Mutating a nanobody against a Verrucomicrobiota toxin-antitoxin repressor

The nanobody covered a largely helical surface of its target, a cytotoxic translational repressor from a Verrucomicrobiota toxin-antitoxin system. Nothing here was measured at the bench; all structures and binding effects were computed.

Target: MFQLTFSDQSMKALNGLDQLDQLAMMDAFAHLTAESLKNLDGSRLGTVSQKGQRMYRLRAKDYRIYFEVTGSILFARYILAPHSLKDFLVRSHLPLNEDFLEEEEPSFWNYLESLRKE

Starting nanobody: QVQLQESGGGLVQAGGSLRLSCAASGRIDDSFNLAWFRQTPGKEREFVAAIVMSSGTTLYADSVKGRLTISRGNAKNTVSLQMNVLKPDDTAVYYCAAVYFTDTGYDEYWGQGTQVTVSS

Structure prediction before any mutation:
Amino acid sequence: MFQLTFSDQSMKALNGLDQLDQLAMMDAFAHLTAESLKNLDGSRLGTVSQKGQRMYRLRAKDYRIYFEVTGSILFARYILAPHSLKDFLVRSHLPLNEDFLEEEEPSFWNYLESLRKE
Amino acid sequence: QVQLQESGGGLVQAGGSLRLSCAASGRIDDSFNLAWFRQTPGKEREFVAAIVMSSGTTLYADSVKGRLTISRGNAKNTVSLQMNVLKPDDTAVYYCAAVYFTDTGYDEYWGQGTQVTVSS
């Protein structure tokens, strides 16, 4: 069982959602196991990486949660609204199919890091 | 596929208490969640509270925090909504919903509702 923690950005994003979307996120996290993180099976769970650094990506409805794992602690670093992801993909002339972001994509990694200032 | 039955509604004086229950049956797996909504005539259905059945994590609408408590019930696949310090504004039909989240949305199943009336 993982203990869930949040960055300033992800906590603010979470608190701005209606309760059904908050429930969706809590449900998605409740189904994570050490085995699911190891195998990365299913359409909900993936990764993003750059230069040996990696975060997991969790799909919860139309939202994306980027998180790190240390022991039994899940740290939700970023929560990305569906509009924001789509806008980034369009602005950057990237495919709307986000699966390619699991390959190393520096522009997306930099975009995520820019969310820390908000 | 999923059937929901609410119970426990009724008439109560302001400041009083009621305990609602919801029992889920049918094709239940460990990915379902239970939520309570309420509706007054002429208004849209309003979220009240929800629980992630697998973890016990709860969520509440701001208007009910501190007065209402959702918990898993004694019987399998049941939840209770303990309602304290009731106000006339809490008068509504209370609906139980089972919610299953997918990659892009959710499936939902609704009970028939139970009337709660709070007299001044």
């Amino acid at each position: 069982m993982f203990q869930l923690t949040f960055s300033d950005q992800s906590m603010k994003a979470l608190n701005g959602l209606d309760q059904l979307d908050q429930l969706a996120m809590m449900d998605a996290f409740a189904h994570l196991t050490a085995e699911s993180l190891k195998n990365l099976d299913g359409s909900r769970l993936g990764t993003v990486s750059q230069k040996g650094q990696r975060m997991y990506r969790l799909r919860a409805k139309d939202y994306r949660i980027y998180f790190e794992v240390t022991g039994s602690i899940l740290f939700a670093r970023y929560i990305l609204a569906p509009h924001s992801l789509k806008d980034f993909l369009v602005r950057s002339h990237l495919p709307l199919n986000e699966d390619f972001l699991e390959e190393e994509e520096p522009s997306f990694w930099n975009y995520l890091e820019s969310l820390r200032k908000e | 596929q999923v059937q929901l039955q609410e119970s426990g509604g009724g008439l109560v004086q302001a400041g009083g208490s009621l305990r609602l229950s919801c029992a889920a049956s049918g094709r239940i797996d460990d990915s379902f969640n239970l939520a309570w909504f309420r509706q007054t005539p002429g208004k849209e259905r309003e979220f009240v509270a929800a629980i992630v059945m697998s973890s016990g994590t709860t969520l509440y609408a701001d208007s009910v925090k501190g007065r209402l408590t959702i918990s898993r019930g004694n019987a399998k696949n049941t939840v209770s909504l303990q309602m304290n310090v009731l106000k006339p504004d809490d008068t509504a039909v209370y609906y139980c919903a089972a919610v299953y989240f997918t990659d892009t949305g959710y499936d939902e199943y609704w009970g028939q509702g139970t009337q709660v009336t709070v007299s001044s």

Numbering runs sequentially along each chain. At the start, CDR2 lay over target Q22, L23, M26 and D27, and CDR1 residue N33 hydrogen-bonded to D27. Framework F47 met target Q19, while CDR3 covered target L20 and reached S43, R44 and K61. All mutations were in the nanobody, each set made on the running best.

1. The first mutant combined I51V, S54L and F101A. I51 had no steady contact, S54 grazed target A30 and H31, and F101 lay against target L20, L23, A24, D27 and K61. The modelled interface improved, making this the running best. V51 brushed L23, A101 retained only D27, and L54 packed on A30 and H31. Nanobody D30 gained a backbone hydrogen bond to H31, and S55 reached target M1. Leucine's added nonpolar surface may have helped, though no mutation was isolated.

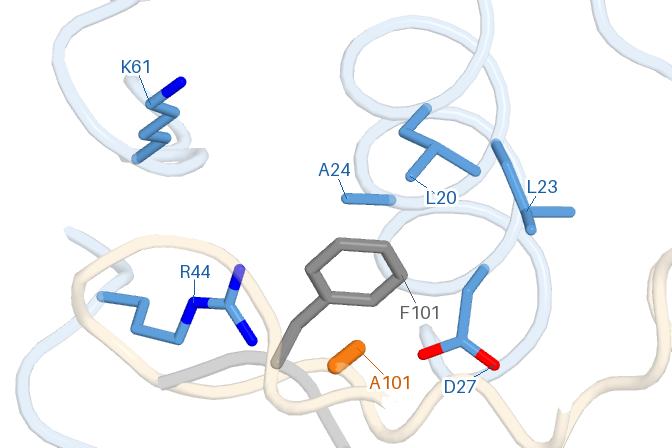
F101A with target L20, L23, A24, D27, R44 and K61; in the close-ups the old side chain is gray, the new one orange and target residues blue. Throughout, dashed lines are the polar contacts of just the one model drawn; a bond that most other predictions lack is treated as absent in the text.

2. S31Y and G105Q replaced residues that skimmed the target, S31 at D27 and G105 at A24 and K61. The score hardly moved, and the running best stood. Y31 packed on target H31, while Q105 found no steady partner. Gains elsewhere, including a D103 hydrogen bond to target S43, were perhaps offset by losses at target M1, L20 and D27.

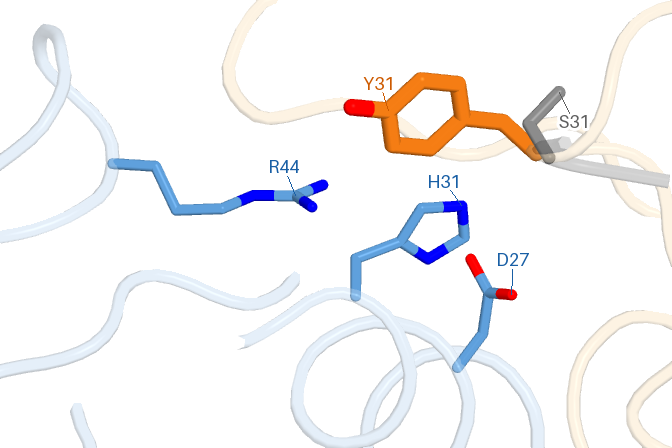
S31Y with target D27, H31 and R44.

3. T57Y and V99I enlarged residues resting on target M26 and on target L20 and L23, respectively. The result was a predicted gain, and both were carried forward. Y57 stayed on M26, I99 held L23 alone, and A101 left D27. An aromatic ring can suit methionine well, but the contacts did not clearly explain the gain.

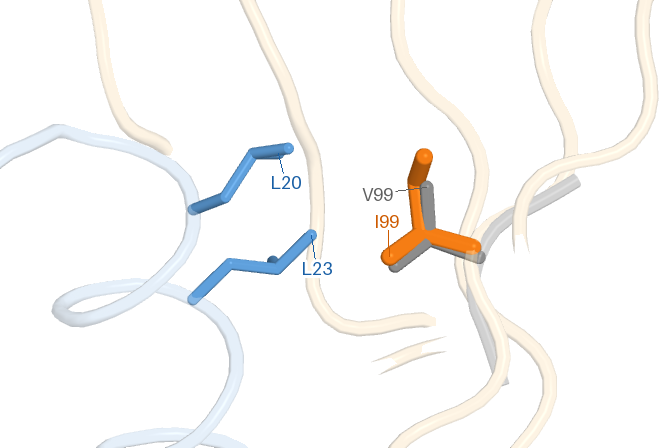
V99I with target L20 and L23.

4. A50E, S55T and Y57W changed CDR2 positions touching target L23, M1 and M26, respectively. The modelled interface deteriorated sharply, and no reliable placement emerged. Forcing a carboxylate against L23, where a methyl group had sat, was a plausible cause, although tryptophan's bulk could also have contributed.

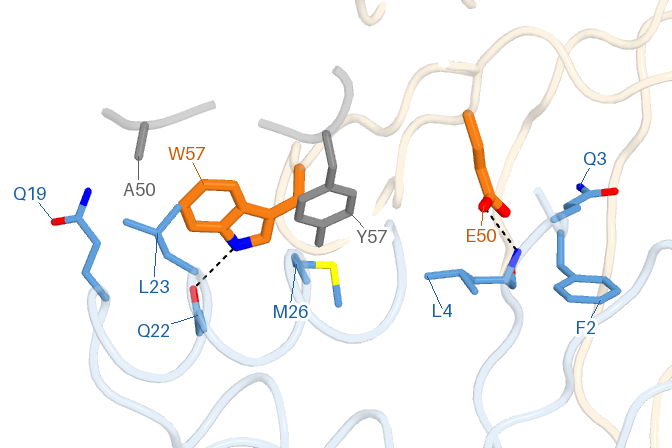
Y57W and A50E with target residues including Q19, Q22, L23 and M26.

5. D30E lengthened the residue with a backbone hydrogen bond to target H31, and Y106S removed a ring from target L20. The pair was predicted to be tolerated, without displacing the running best. E30 kept the bond, as a main-chain interaction could. S106 only grazed target K61, and D103 lost its salt bridge to target R44, so neither ring nor bridge appeared essential.

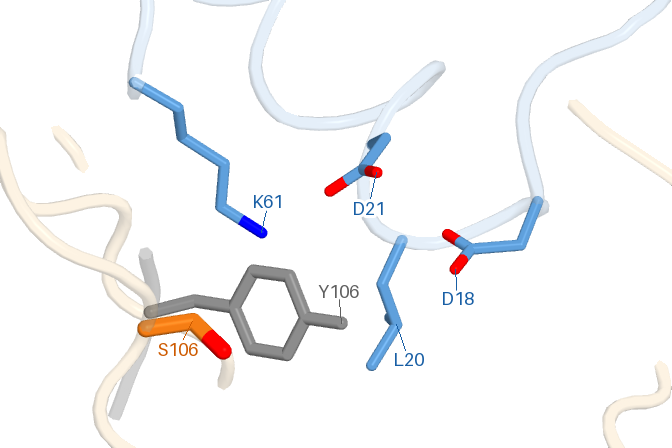
Y106S with target D18, L20, D21 and K61.

6. Next came D30Y, V52N and I99M, at residues contacting target H31, target M26 and D27, and target L23, respectively. This mutant was far inferior by the score and could not be positioned with confidence. A polar amide may have been a poor substitute for valine against M26, but its effect was not separable.

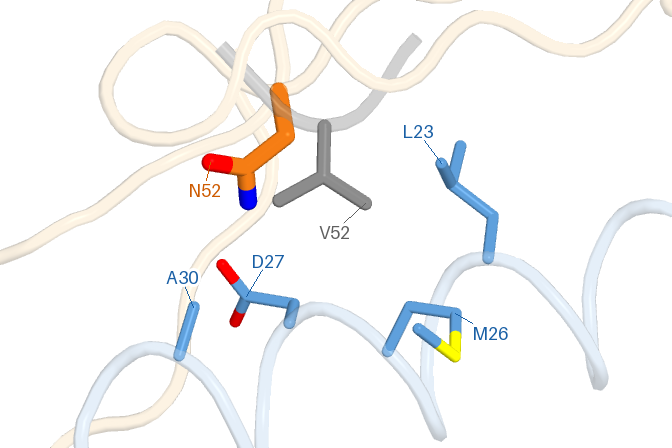
V52N with target L23, M26, D27 and A30.

7. I99L altered the branching of a side chain on target L23, and E108M replaced one at the fringe of target L20. Together they were computed to be unfavorable. L99 merely brushed L20 and L23, M108 had no steady contact, and N33 came off L23. Shape at 99 seemed to matter beyond hydrophobicity.

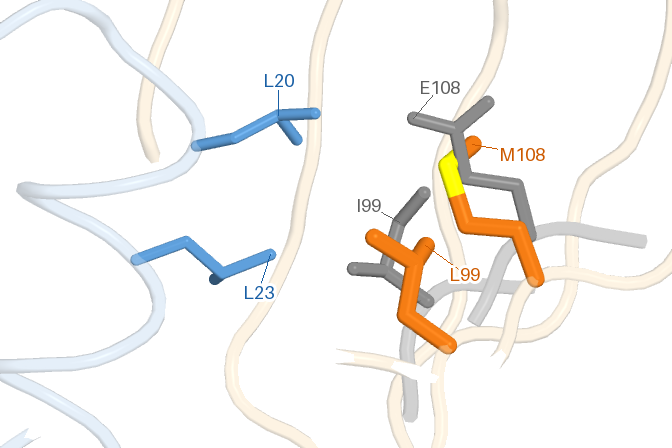
I99L and E108M with target L20 and L23.

8. D30G and D103L removed two acids, one with the backbone bond to target H31, the other paired with target R44. The prediction was essentially unchanged, so neither was kept. G30 barely reached H31, L103 packed on R44, and S31 gained a hydrogen bond to target D27. The new contacts may have compensated for the lost ones.

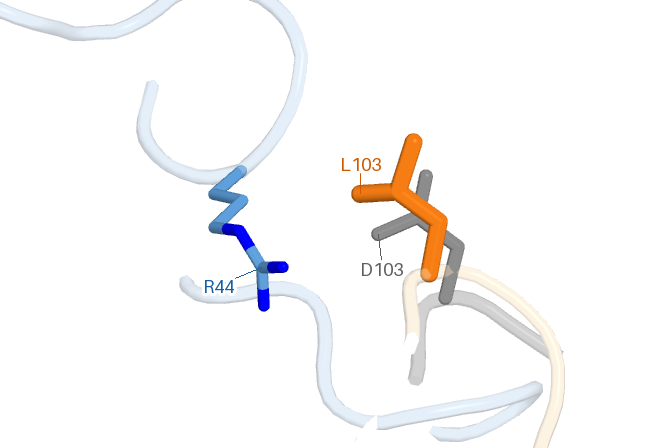
D103L with target R44.

9. S31R and N33M were both in CDR1. S31 had lightly touched target D27 and H31, while N33 packed on target L23 and hydrogen-bonded to D27. A large predicted loss followed, with no dependable pose. Methionine could not donate asparagine's side-chain hydrogen bond, a likely cost, though arginine may have interfered too.

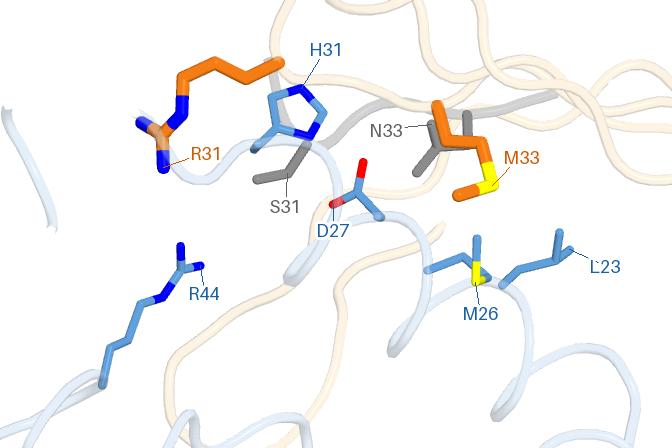
N33M and S31R with target L23, M26, D27, H31 and R44.

10. L54Q, Y57S and L59F reworked the CDR2 residues on target A30 and H31, on M26, and on Q22 and L23, respectively. They were predicted to be severely damaging, leaving the binding mode uncertain. Two nonpolar contacts had turned polar and a third had grown bulkier, any of which might have disturbed packing along the helix.

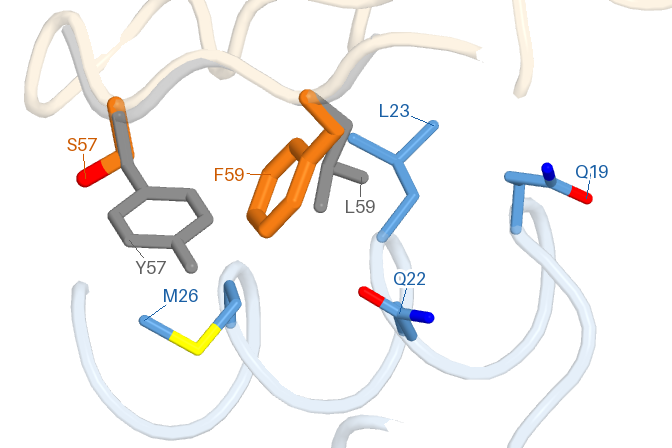
L59F and Y57S with target Q19, Q22, L23 and M26, the mutant superposed on the earlier pose.

11. N33H put an imidazole in place of the amide bonded to target D27, and Y106F took the hydroxyl off the ring on target L20. The modelled interface deteriorated badly, and no convincing complex formed. Histidine was the likelier culprit, since it can donate a hydrogen bond but with different bulk and geometry.

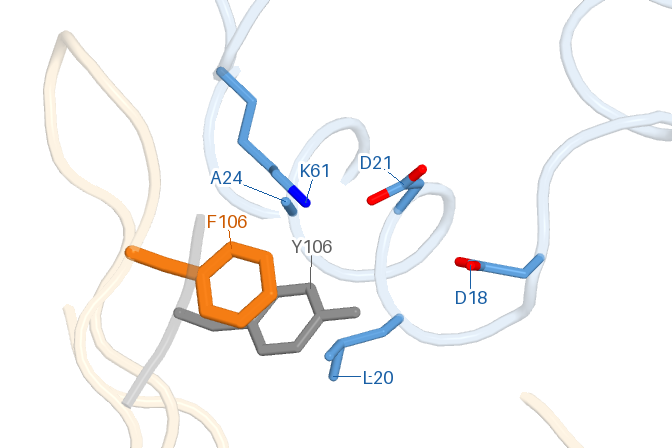
Y106F with target D18, L20, D21, A24 and K61.

12. V52A, L59F and G105P were made together. V52 had rested on target M26 and D27, L59 on target Q22 and L23, and G105 just reached target K61. The combination was computed to be strongly unfavorable and gave no trustworthy pose. A cavity at 52, crowding at 59 or a stiffened CDR3 could each have been responsible.

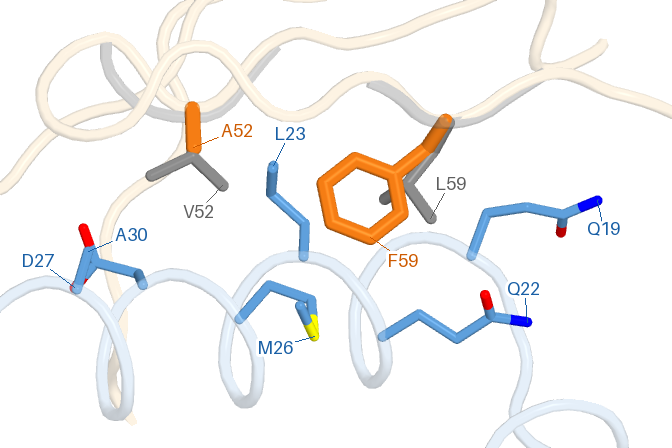
L59F and V52A with target Q19, Q22, L23, M26, D27 and A30, the mutant overlaid on the earlier pose.

13. D30L, V51E and V52A affected the backbone bond to target H31, a glancing contact with target L23, and the packing on target M26 and D27. By the score this mutant was much inferior, and its placement was unresolved. Shrinking V52 was again suspect, as was a charge at 51, which usually faces the nanobody's core.

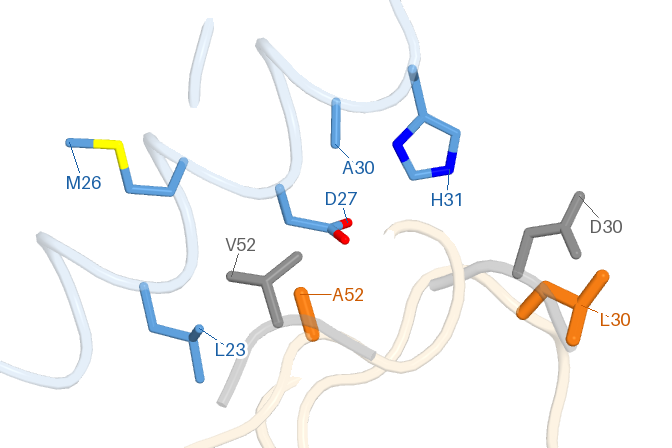
V52A and D30L with target L23, M26, D27, A30 and H31.

14. S31N, L54S and Y106V replaced a serine skirting target D27 and H31, the leucine on target A30 and H31, and the ring on target L20. The predicted loss was large, with no credible pose. Since serine at 106 had been tolerated, losing the leucine seemed a better explanation than losing the ring.

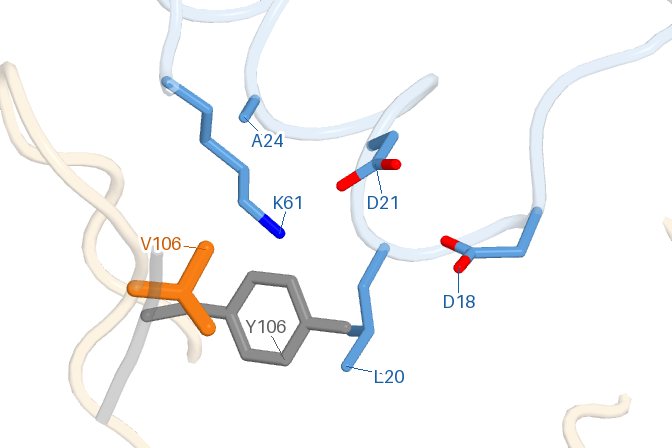
Y106V with target D18, L20, D21, A24 and K61.

15. N33I, V52I and I99M placed hydrophobic side chains where the old ones had met target L23, M26 and D27. The modelled interface deteriorated, though a pose survived. I33 packed on L23 and D27 without the hydrogen bond, I52 added L23, and M99 only skimmed target L20. Y106 gained a hydrogen bond to the target A24 backbone, while D30 lost its bond to target H31 and F37 left L20. Extra packing apparently did not repay these losses.

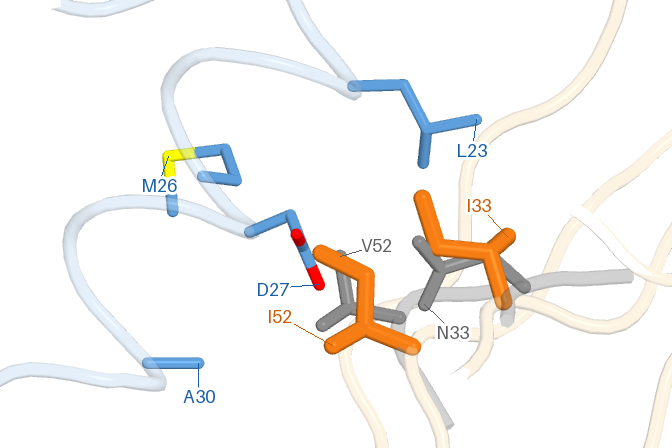
V52I and N33I with target L23, M26, D27 and A30.

16. N33A, L54S and Y57T trimmed residues on target L23 and D27, on A30 and H31, and on M26, respectively. This was predicted to be highly damaging, and no pose was well supported. Positions 54 and 57 had merely reverted to their starting residues, so the lost hydrogen bond at 33 probably added to the cost.

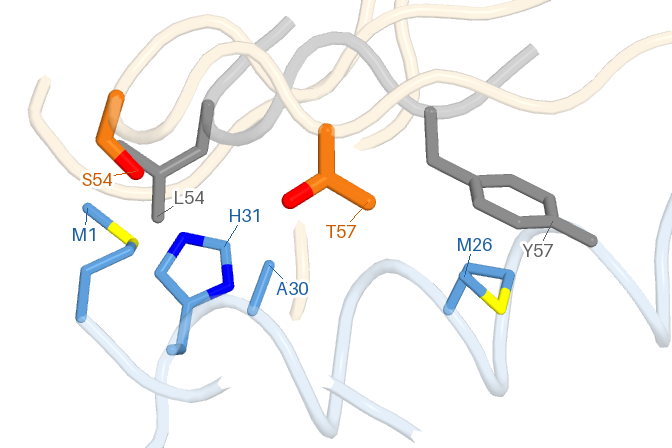
Y57T and L54S with target M1, M26, A30 and H31.

17. D30S shortened the residue bonded to target H31, and Y106W enlarged the ring on target L20. The mutant proved inferior by the score. S30 preserved the backbone bond, and W106 packed on both L20 and target K61, so the contacts offered no explanation.

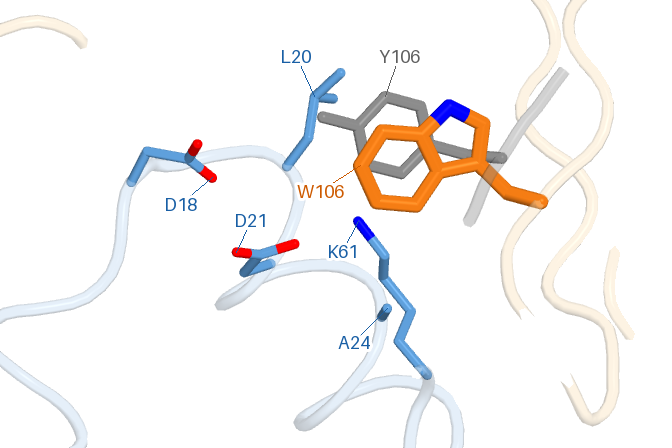
Y106W with target D18, L20, D21, A24 and K61.

18. Y100R changed a residue with no steady target contact, and Y106F revisited the ring on target L20. The pair was predicted to be advantageous and became the running best. R100 likewise had no steady contact, while F106 packed on L20 and target K61. I99 left target L23, and the D103 salt bridge to target R44 disappeared. Phenylalanine may have suited the leucine and the lysine's aliphatic stem, though R100 could have acted indirectly. The result also pointed toward N33H as the problem in mutant 11.

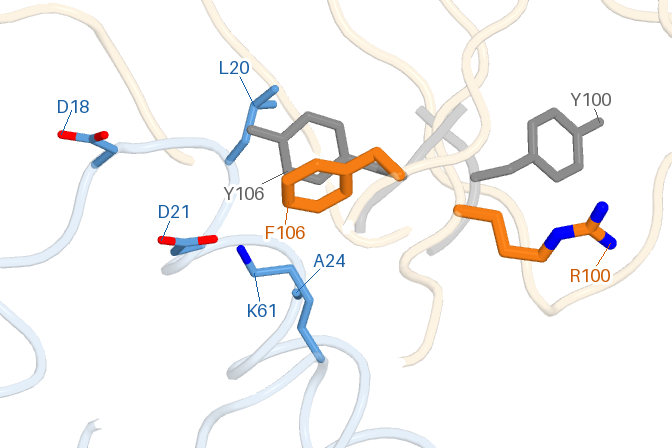
Y106F and Y100R with target D18, L20, D21, A24 and K61.

19. L54T and D103H replaced the leucine on target A30 and H31 and the aspartate whose backbone now hydrogen-bonded to that of target D62. The modelled interface deteriorated greatly, and neither was kept. The pose shifted, neither new residue held a steady contact, and N33 stopped packing on target D27. Since D103L had been tolerated, losing L54 was the likelier cause, although histidine was not cleared.

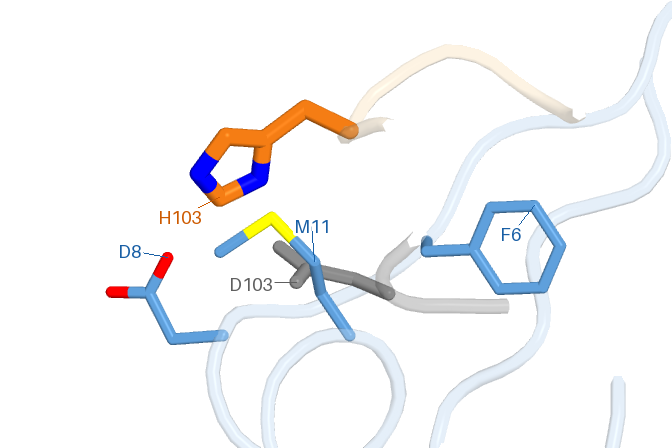
D103H with target F6, D8 and M11, the previous nanobody superposed on the mutant's pose.

The overall best was mutant 18, carrying I51V, S54L, T57Y, V99I, Y100R, F101A and Y106F. It was far superior to the start by the score, with a confidently predicted interface.

Final nanobody: QVQLQESGGGLVQAGGSLRLSCAASGRIDDSFNLAWFRQTPGKEREFVAAVVMLSGYTLYADSVKGRLTISRGNAKNTVSLQMNVLKPDDTAVYYCAAIRATDTGFDEYWGQGTQVTVSS

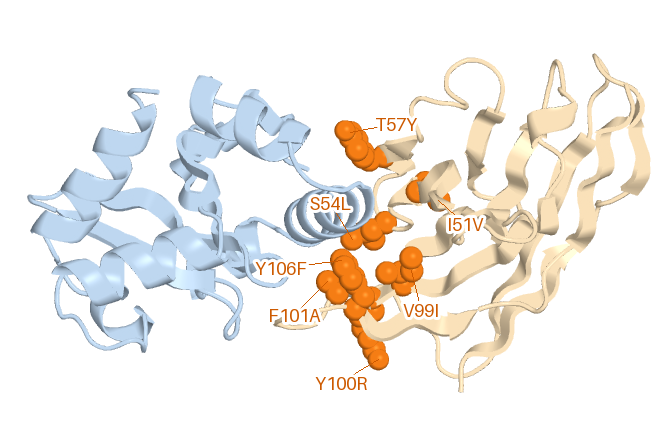
The final complex, target pale blue and nanobody pale orange, with side chains that differ from the start as orange spheres.

The predictions favored nonpolar cover along the target helix, together with a hydrogen bond from nanobody N33 to target D27. In CDR2 that meant small A50 on target L23, V52 on M26 and D27, L54 on A30 and H31, aromatic Y57 on M26, and L59 on Q22 and L23. Target L20 was covered by nanobody F37, F47, I99 and F106, the last also meeting target K61. Nanobody D30 and D103 made backbone hydrogen bonds, and their charges appeared dispensable.

The predictions argued against replacing N33 or V52, putting polar residues at 54, charge at 50 or 51, phenylalanine at 59, or leucine or methionine at 99. Every such mutant was a predicted loss, although each carried other mutations, so these remained patterns rather than isolated effects.